The target is diaminohydroxyphosphoribosylaminopyrimidine deaminase/5-amino-6-(5-phosphoribosylamino)uracil reductase.

Target sequence: MTPDLLWLRRAVELSRLCPVSETAFAVGAVVVGADGRELATGYSRETDPLDHAEETALRKLRGVNLRDATIYSSLEPCSRRASHPRTCAELILEAGIPRVVYALREPPVFVEGDGAALLTACGVQVVHLEDLADEVRRINAHVLSGHLG

Starting minibinder sequence: NPETPQQKGLKRVLKAMLKEFRKFVIELRKILREGGFSPDETREIVRRISREFVKVYSLVQDLPPEAGQ

Predicted starting complex, target first:
Amino acid sequence: MTPDLLWLRRAVELSRLCPVSETAFAVGAVVVGADGRELATGYSRETDPLDHAEETALRKLRGVNLRDATIYSSLEPCSRRASHPRTCAELILEAGIPRVVYALREPPVFVEGDGAALLTACGVQVVHLEDLADEVRRINAHVLSGHLG
Amino acid sequence: NPETPQQKGLKRVLKAMLKEFRKFVIELRKILREGGFSPDETREIVRRISREFVKVYSLVQDLPPEAGQ
Repeated sequence: MTPDLLWLRRAVELSRLCPVSETAFAVGAVVVGADGRELATGYSRETDPLDHAEETALRKLRGVNLRDATIYSSLEPCSRRASHPRTCAELILEAGIPRVVYALREPPVFVEGDGAALLTACGVQVVHLEDLADEVRRINAHVLSGHLG
Repeated sequence: NPETPQQKGLKRVLKAMLKEFRKFVIELRKILREGGFSPDETREIVRRISREFVKVYSLVQDLPPEAGQ
């Protein structure tokens, strides 16, 4: 198992801790340093019902130099705001993180997913590992079947 | 729900914006490095410009169909 797959699995397992929501994805995130150490974790609705996993993890790392870090997320970081102050793609850029690994591409059912494309255009290395995508879909089956129109 | 012609057009604009911005970032890095900026200085300049690009991208994503011209 590659280090990326190991850490991505950690993010997927964190997503199982999310408080139940009928309308929002359950997402987990892990920020890992250049030395291979876990720097922070986050999962959807960990502290605030409106918080995203990436946002929560990055909030724990204010002031930390992240220029050699990787963020692992069970879902493609969002690139479209839904009345919230900033998207996860924007927060990743602001944090200076150069590398993102994710499992499930954001389904077009809610918003057309272009977070990976946006981050790539801005010079971030984006890696999509499909190995765990089906597991993420199963964790979020209630949202995917919820007819979000 | 089927996409309208205006929604399809907006997607094409957004795709073009990403393509051109990526080209710009590649060239910007080259120019800065040739101009004697350090890797760290180059990274910071690119990051700042990219943050502003993301805001503009979001603004375009949120345009209502009747407001587009």

All structures and binding outcomes described here come from computed models of the complex, not from measurements.

The first variant makes the binder substitutions Glu3Arg, Val54Leu and Tyr57His, and predicted binding is greatly reduced. Binder Glu3 had sat near the like-charged target Glu112, but arginine finds no lasting partner. Leu54 keeps target Leu93 while trading Glu90 and Leu118 for Glu94, and His57 loses the tyrosine's hydrogen bond to target Asp114 and its packing against Asp114 and Leu118. The binder also docks differently, perhaps because its hold on target Leu118 has loosened. The starting design is kept.

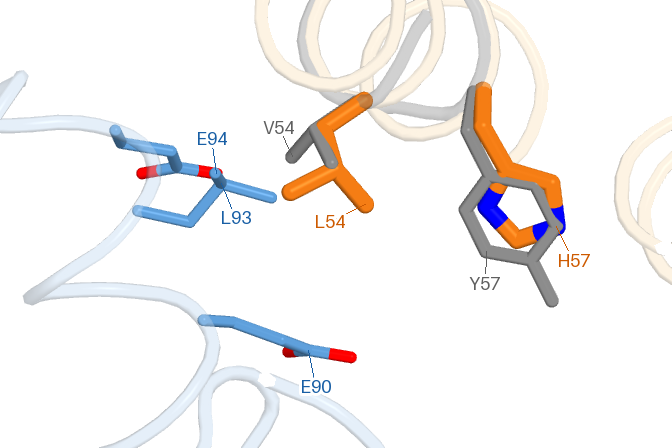
Val54Leu and Tyr57His near target Glu90, Leu93 and Glu94, with the old binder laid onto the new pose, old side chains in gray, new ones in orange and target residues in blue. Throughout, dashed lines are the polar contacts of just the one model drawn; only those that persist from model to model count as bonds in the text.

Arg51Leu, in the binder's second helix, improves predicted binding. The arginine lay against target Glu94 without forming a salt bridge. Leucine keeps that contact and adds target Leu93, while binder Gln61 gains a hydrogen bond to the backbone of target Ser79. Despite the nearby acid, this position seems to benefit more from nonpolar packing than from a positive charge. This variant becomes the best design so far.

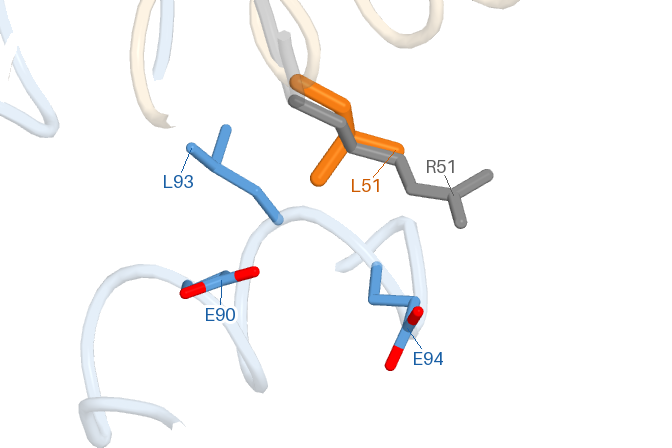
Arg51Leu beside target Glu90, Leu93 and Glu94.

Adding Arg22Met, Arg43Glu and Tyr57Ser makes the modelled interaction far weaker. No reliable placement of the binder emerges, so only the old contacts offer clues. Glutamate at 43 should in principle suit the nearby target Arg67. However, binder Arg22 had rested on target Thr120 and Ala121, and serine is probably too short to replace Tyr57 against target Asp114 and Leu118.

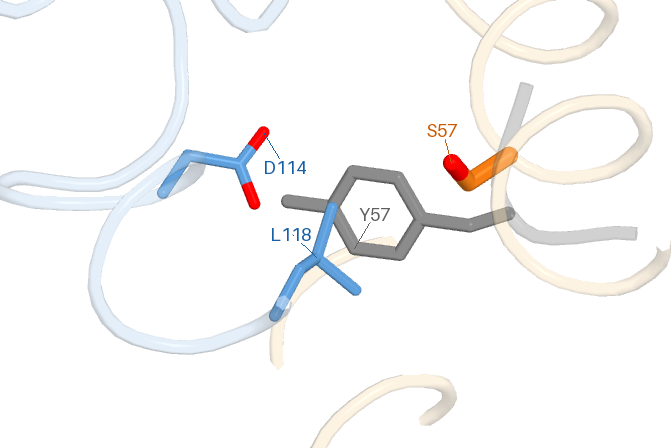
Tyr57Ser with target Asp114 and Leu118.

For Lys15His, Arg29Leu and Gln61Trp together, the predicted effect is strongly negative. Binder position 15 has no stable contact either way, while Leu29 gives up the arginine's packing and backbone hydrogen bond at target Gly123. Trp61 spreads over target Arg80, Val109 and Val111, but the hydrogen bonds to target Ser79 and Arg80 disappear. A larger nonpolar surface may be poor compensation for polar contacts with these loops.

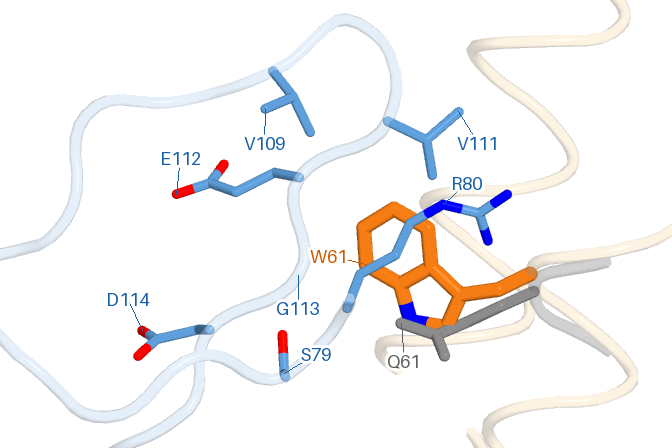
Gln61Trp among target Ser79, Arg80, Val109, Val111 and neighboring residues.

Leu51Tyr on its own is expected to hurt binding. The tyrosine forms a hydrogen bond to target Arg86 and lies against Glu90 and Glu94, but leaves target Leu93, which binder Ser50 now touches. The comparison suggests that leucine's direct hydrophobic contact with Leu93 is worth more than an added hydrogen bond, which must compete with water. Binder Leu51 stays.

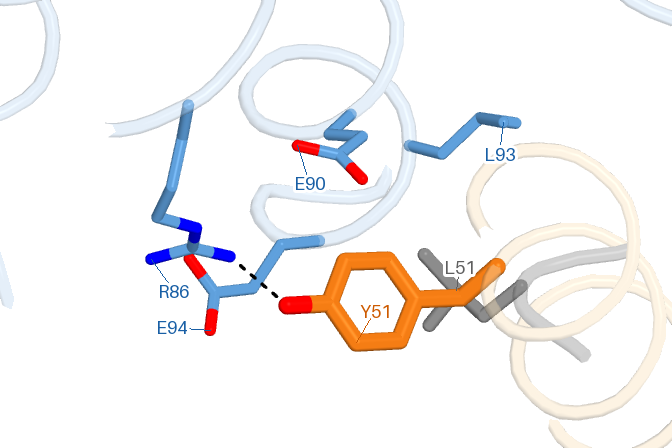
Leu51Tyr with target Arg86, Glu90, Leu93 and Glu94.

When Leu51Tyr is combined with Arg43Tyr and Arg47Leu, predicted binding falls far below that of the best design so far. Binder Tyr43 leans on target Arg67 and hydrogen-bonds to the Gly96 backbone. Leu47 contacts target Leu93 and Gly96, but its side chain cannot supply the arginine's hydrogen bond to the Glu94 backbone. That loss may add to the cost of Tyr51, which again misses target Leu93.

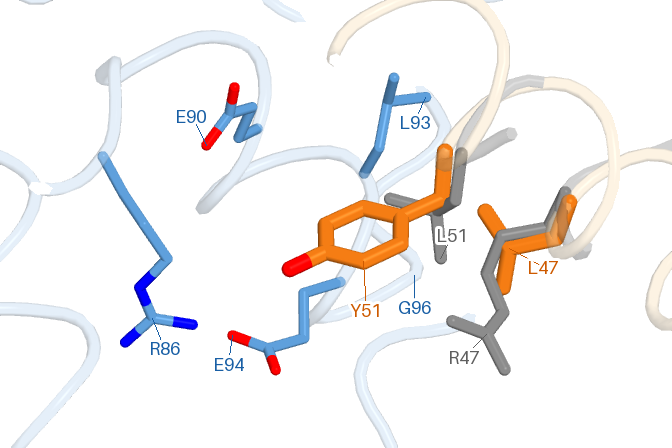
Leu51Tyr and Arg47Leu facing target Arg86, Glu90, Leu93, Glu94 and Gly96.

A variant carrying Asp40Leu, Val54Leu and Gln61Lys has a much weaker modelled interaction. Many of its contacts look attractive: binder Lys61 forms a salt bridge with target Asp114 while still engaging Ser79 and Arg80, and Leu54 adds target Leu93 and Cys122. In exchange, binder position 40 loses its salt bridge with target Arg67, and binder Phe53 comes off target Leu118. The larger residue at 54 may disturb its neighbor's fit, though the contacts do not clearly explain so large a drop.

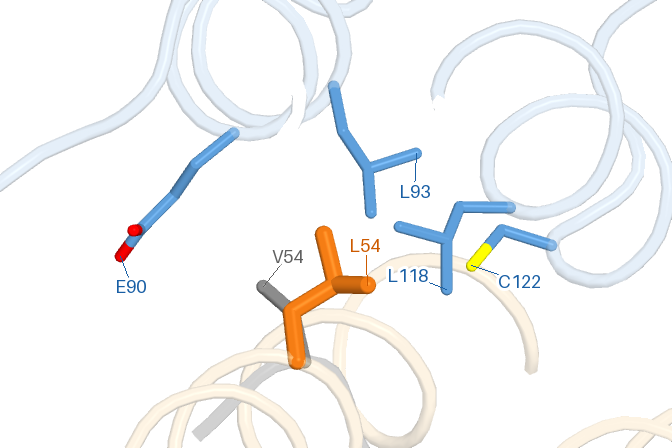
Val54Leu amid target Glu90, Leu93, Leu118 and Cys122.

Phe21Met, Arg47Thr and Leu51His together sharply reduce predicted binding. Binder position 21 shifts from target Cys122 to Ala121. The short Thr47 only grazes target Leu93 and Glu94, and His51 leaves both for a marginal contact with Arg86. Binder Gln61 also loses its hydrogen bond to target Ser79. A likely cause of the decline is that positions 47 and 51 release the same target helix at once.

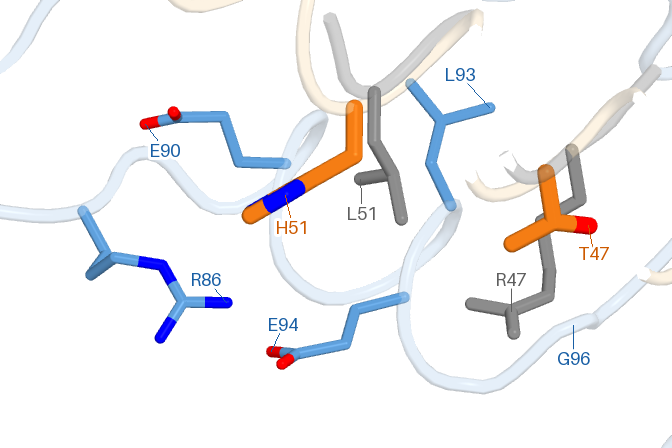
Leu51His and Arg47Thr with target Arg86, Glu90, Leu93, Glu94 and Gly96.

With Phe21Met, Val25Leu and Arg47His, the predicted effect is again strongly negative. Binder Met21 scarcely reaches target Ala121, although Leu25 takes over the contact with Cys122. His47 stays against target Leu93, but hydrogen-bonds to that residue's backbone instead of Glu94's. These modest changes do not readily account for the result, though arginine's long reach may matter at 47.

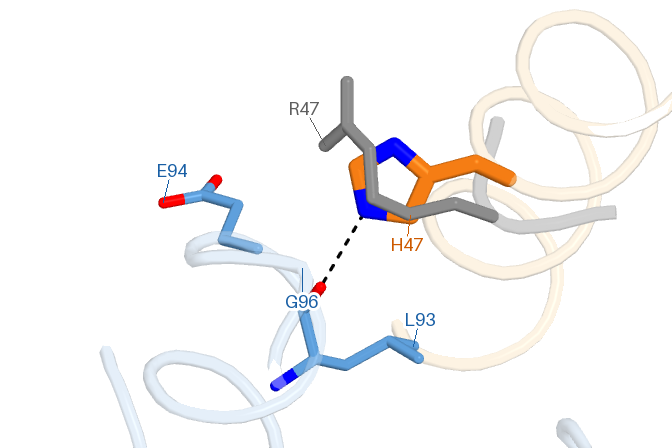
Arg47His next to target Leu93, Glu94 and Gly96.

With Arg29His, Pro64Tyr and Pro65Asp, the modelled interaction gets stronger. Neither proline, at the end of the binder's second helix, had a lasting contact. Now Tyr64 rests on target Val111, Asp65 forms a salt bridge with target Arg80, and binder Gln61 packs against that arginine too. His29 lets go of target Gly123. An aromatic ring on a nonpolar side chain and an acid beside a base plausibly outweigh that loss, although no substitution is tested separately. All three join Leu51 in the best design so far.

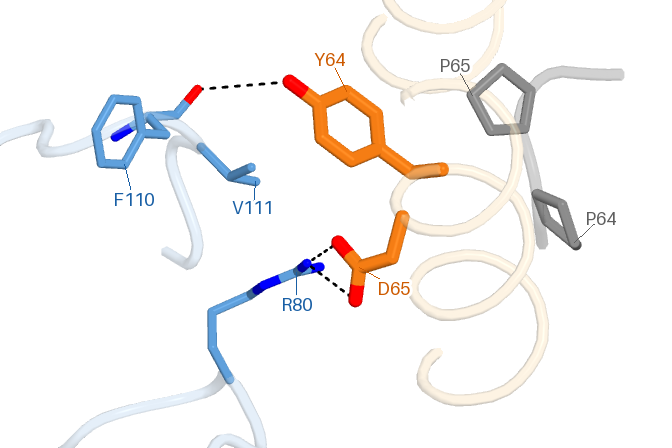
Pro64Tyr and Pro65Asp near target Arg80, Phe110 and Val111, with the old binder laid onto the new pose.

On this new background, Leu18Gly, Asp40Gln and Ser50Ile are expected to hurt binding severely. The complex cannot be modelled with confidence. Binder Leu18 had covered target Ala117 and Leu118, and glycine both removes that side chain and tends to destabilize helices. Neutral Gln40 cannot keep the salt bridge to target Arg67, and isoleucine may be too bulky where binder Ser50 met target Cys122. Any of these could contribute.

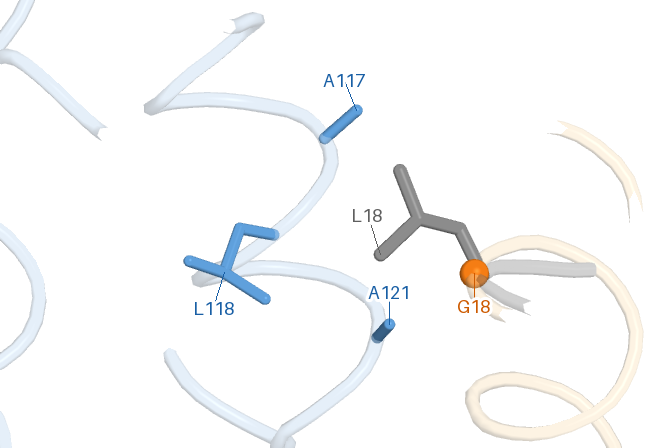
Leu18Gly with target Ala117, Leu118 and Ala121, the variant laid onto the earlier design's pose.

Lys11Leu leaves predicted binding essentially unchanged. This residue in the binder's first helix exchanges a faint contact with target Glu112 for packing against Phe110, while binder Gln61 stops packing against target Arg80. The gain and loss may cancel, and the substitution is not carried forward.

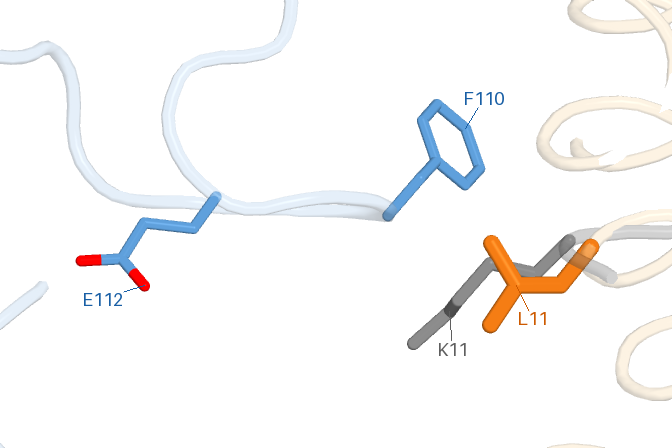
Lys11Leu near target Phe110 and Glu112.

Combining Lys15His, Arg22Val and Tyr57Leu greatly reduces predicted binding. The models give no dependable binding arrangement. Binder Lys15 had no regular partner, so suspicion falls on the other sites. Valine is short, favors helices less than arginine and may not span target Thr120 and Ala121, while Leu57 replaces the aromatic ring that lay on target Leu118.

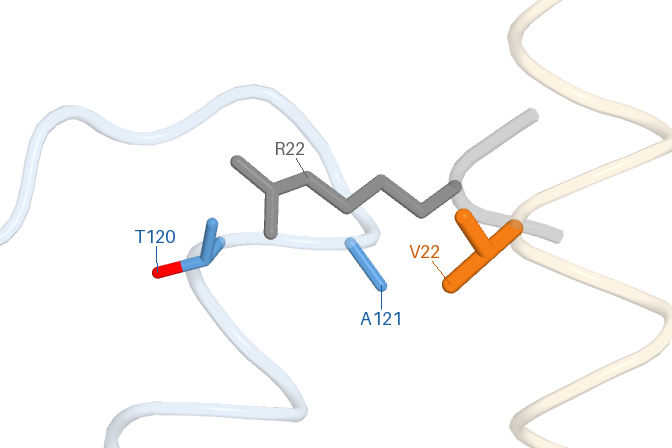
Arg22Val beside target Thr120 and Ala121.

The predicted effect of Glu3Asp, Phe21Asn and Arg43Ala is roughly neutral. Binder positions 3 and 43 lose only glancing contacts. Asn21 replaces packing on target Ala121 and Cys122 with a hydrogen bond to the Ala121 backbone. Meanwhile binder Phe53 reaches target Cys122, and binder Leu14 and Gln61 meet target Phe110. These adjustments may compensate for the missing ring, but the variant is not adopted.

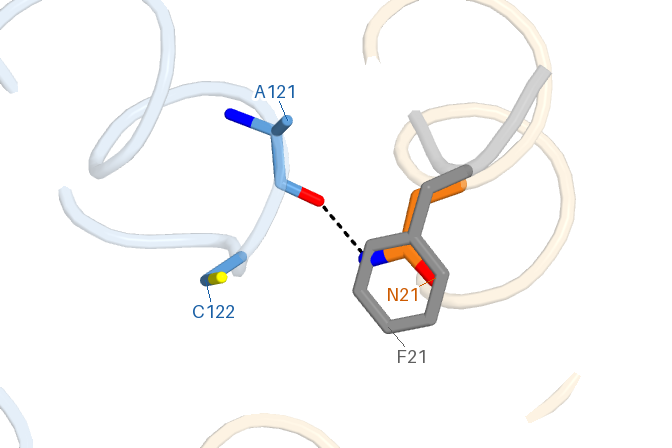
Phe21Asn with target Ala121 and Cys122.

With Arg43Ala alone, predicted binding is about the same. The binder's arginine only brushed target Arg67 and Asp68, and alanine still brushes Arg67. This position appears to contribute little in the best design so far, which keeps its arginine.

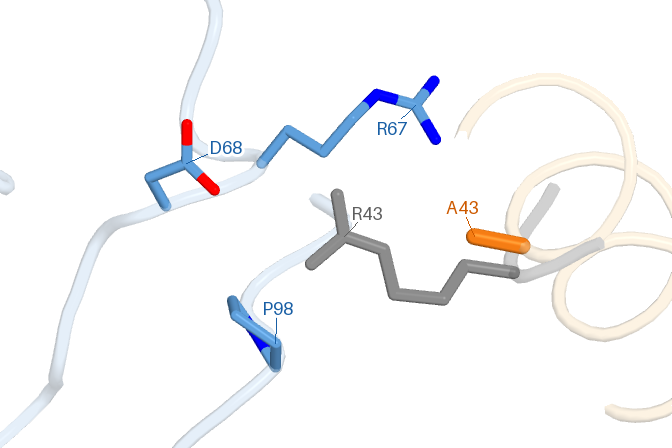
Arg43Ala near target Arg67, Asp68 and Pro98.

Asp40Pro, Leu51Val and Tyr57Leu make the modelled interaction much weaker. Binder Val51 still touches target Leu93 and Glu94, and Leu57 still touches Leu118, though smaller side chains may fit less snugly. Pro40 loses the salt bridge with target Arg67. Packing also disappears elsewhere, as binder Phe21, Arg22 and Gln61 come off target Ala121, Thr120 and Arg80 respectively, suggesting a general loosening of the interface.

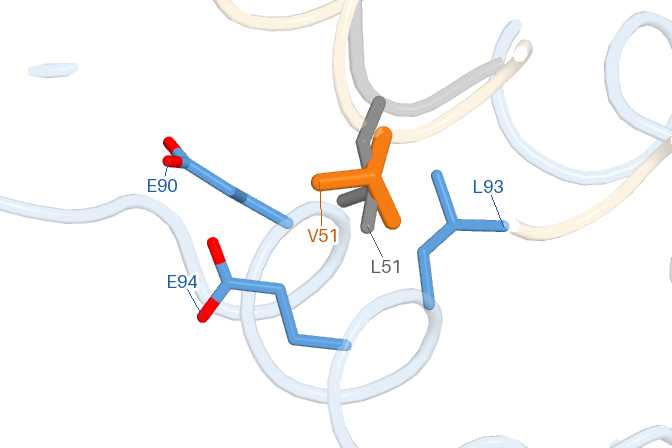
Leu51Val facing target Glu90, Leu93 and Glu94.

The best design overall carries Arg29His, Arg51Leu, Pro64Tyr and Pro65Asp. Its predicted binding is greatly improved over the start, and its interface is modelled with confidence.

Final sequence: NPETPQQKGLKRVLKAMLKEFRKFVIELHKILREGGFSPDETREIVRRISLEFVKVYSLVQDLYDEAGQ

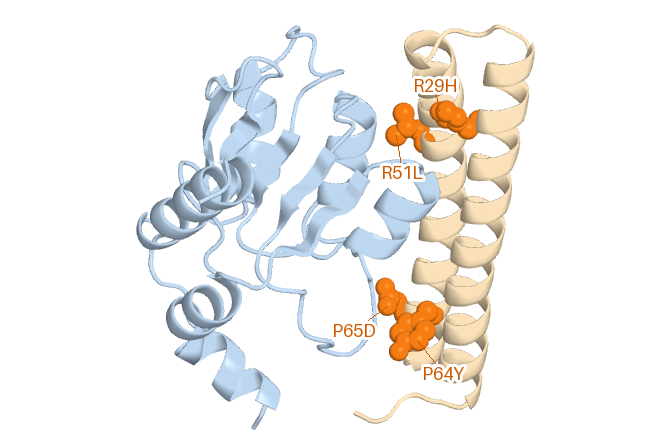
The whole final complex, with the target in pale blue, the binder in pale orange and side chains that differ from the start as orange spheres.

Against this target, the predictions favor close, largely nonpolar packing on the helices bearing Leu93 and Leu118. Binder Leu18, Phe53, Val54 and Tyr57 gather around target Leu118, while binder Phe21, Arg22, Val25 and Ser50 cover the target stretch from Thr120 to Cys122. The clearest preference is for leucine at binder position 51, where it reaches target Leu93 and outperforms both arginine and tyrosine.

Around this core, the models favor matched polar partners: acids at binder positions 40 and 65 for target Arg67 and Arg80, and hydrogen bonds from binder Arg47 and Gln61 to the target backbone at Glu94 and Ser79. Tyrosine at binder position 64 extends the packing to target Val111. Binder positions 11 and 43 tolerate the single substitutions tried, and position 21 accepts asparagine in one combination.

The predictions argue against shortening binder Leu18, Arg22, Arg47 or Tyr57, enlarging Val54, or replacing Asp40 or Gln61, although these warnings all come from variants with several substitutions. They favor adding contacts while preserving the central packing and the polar anchors around it.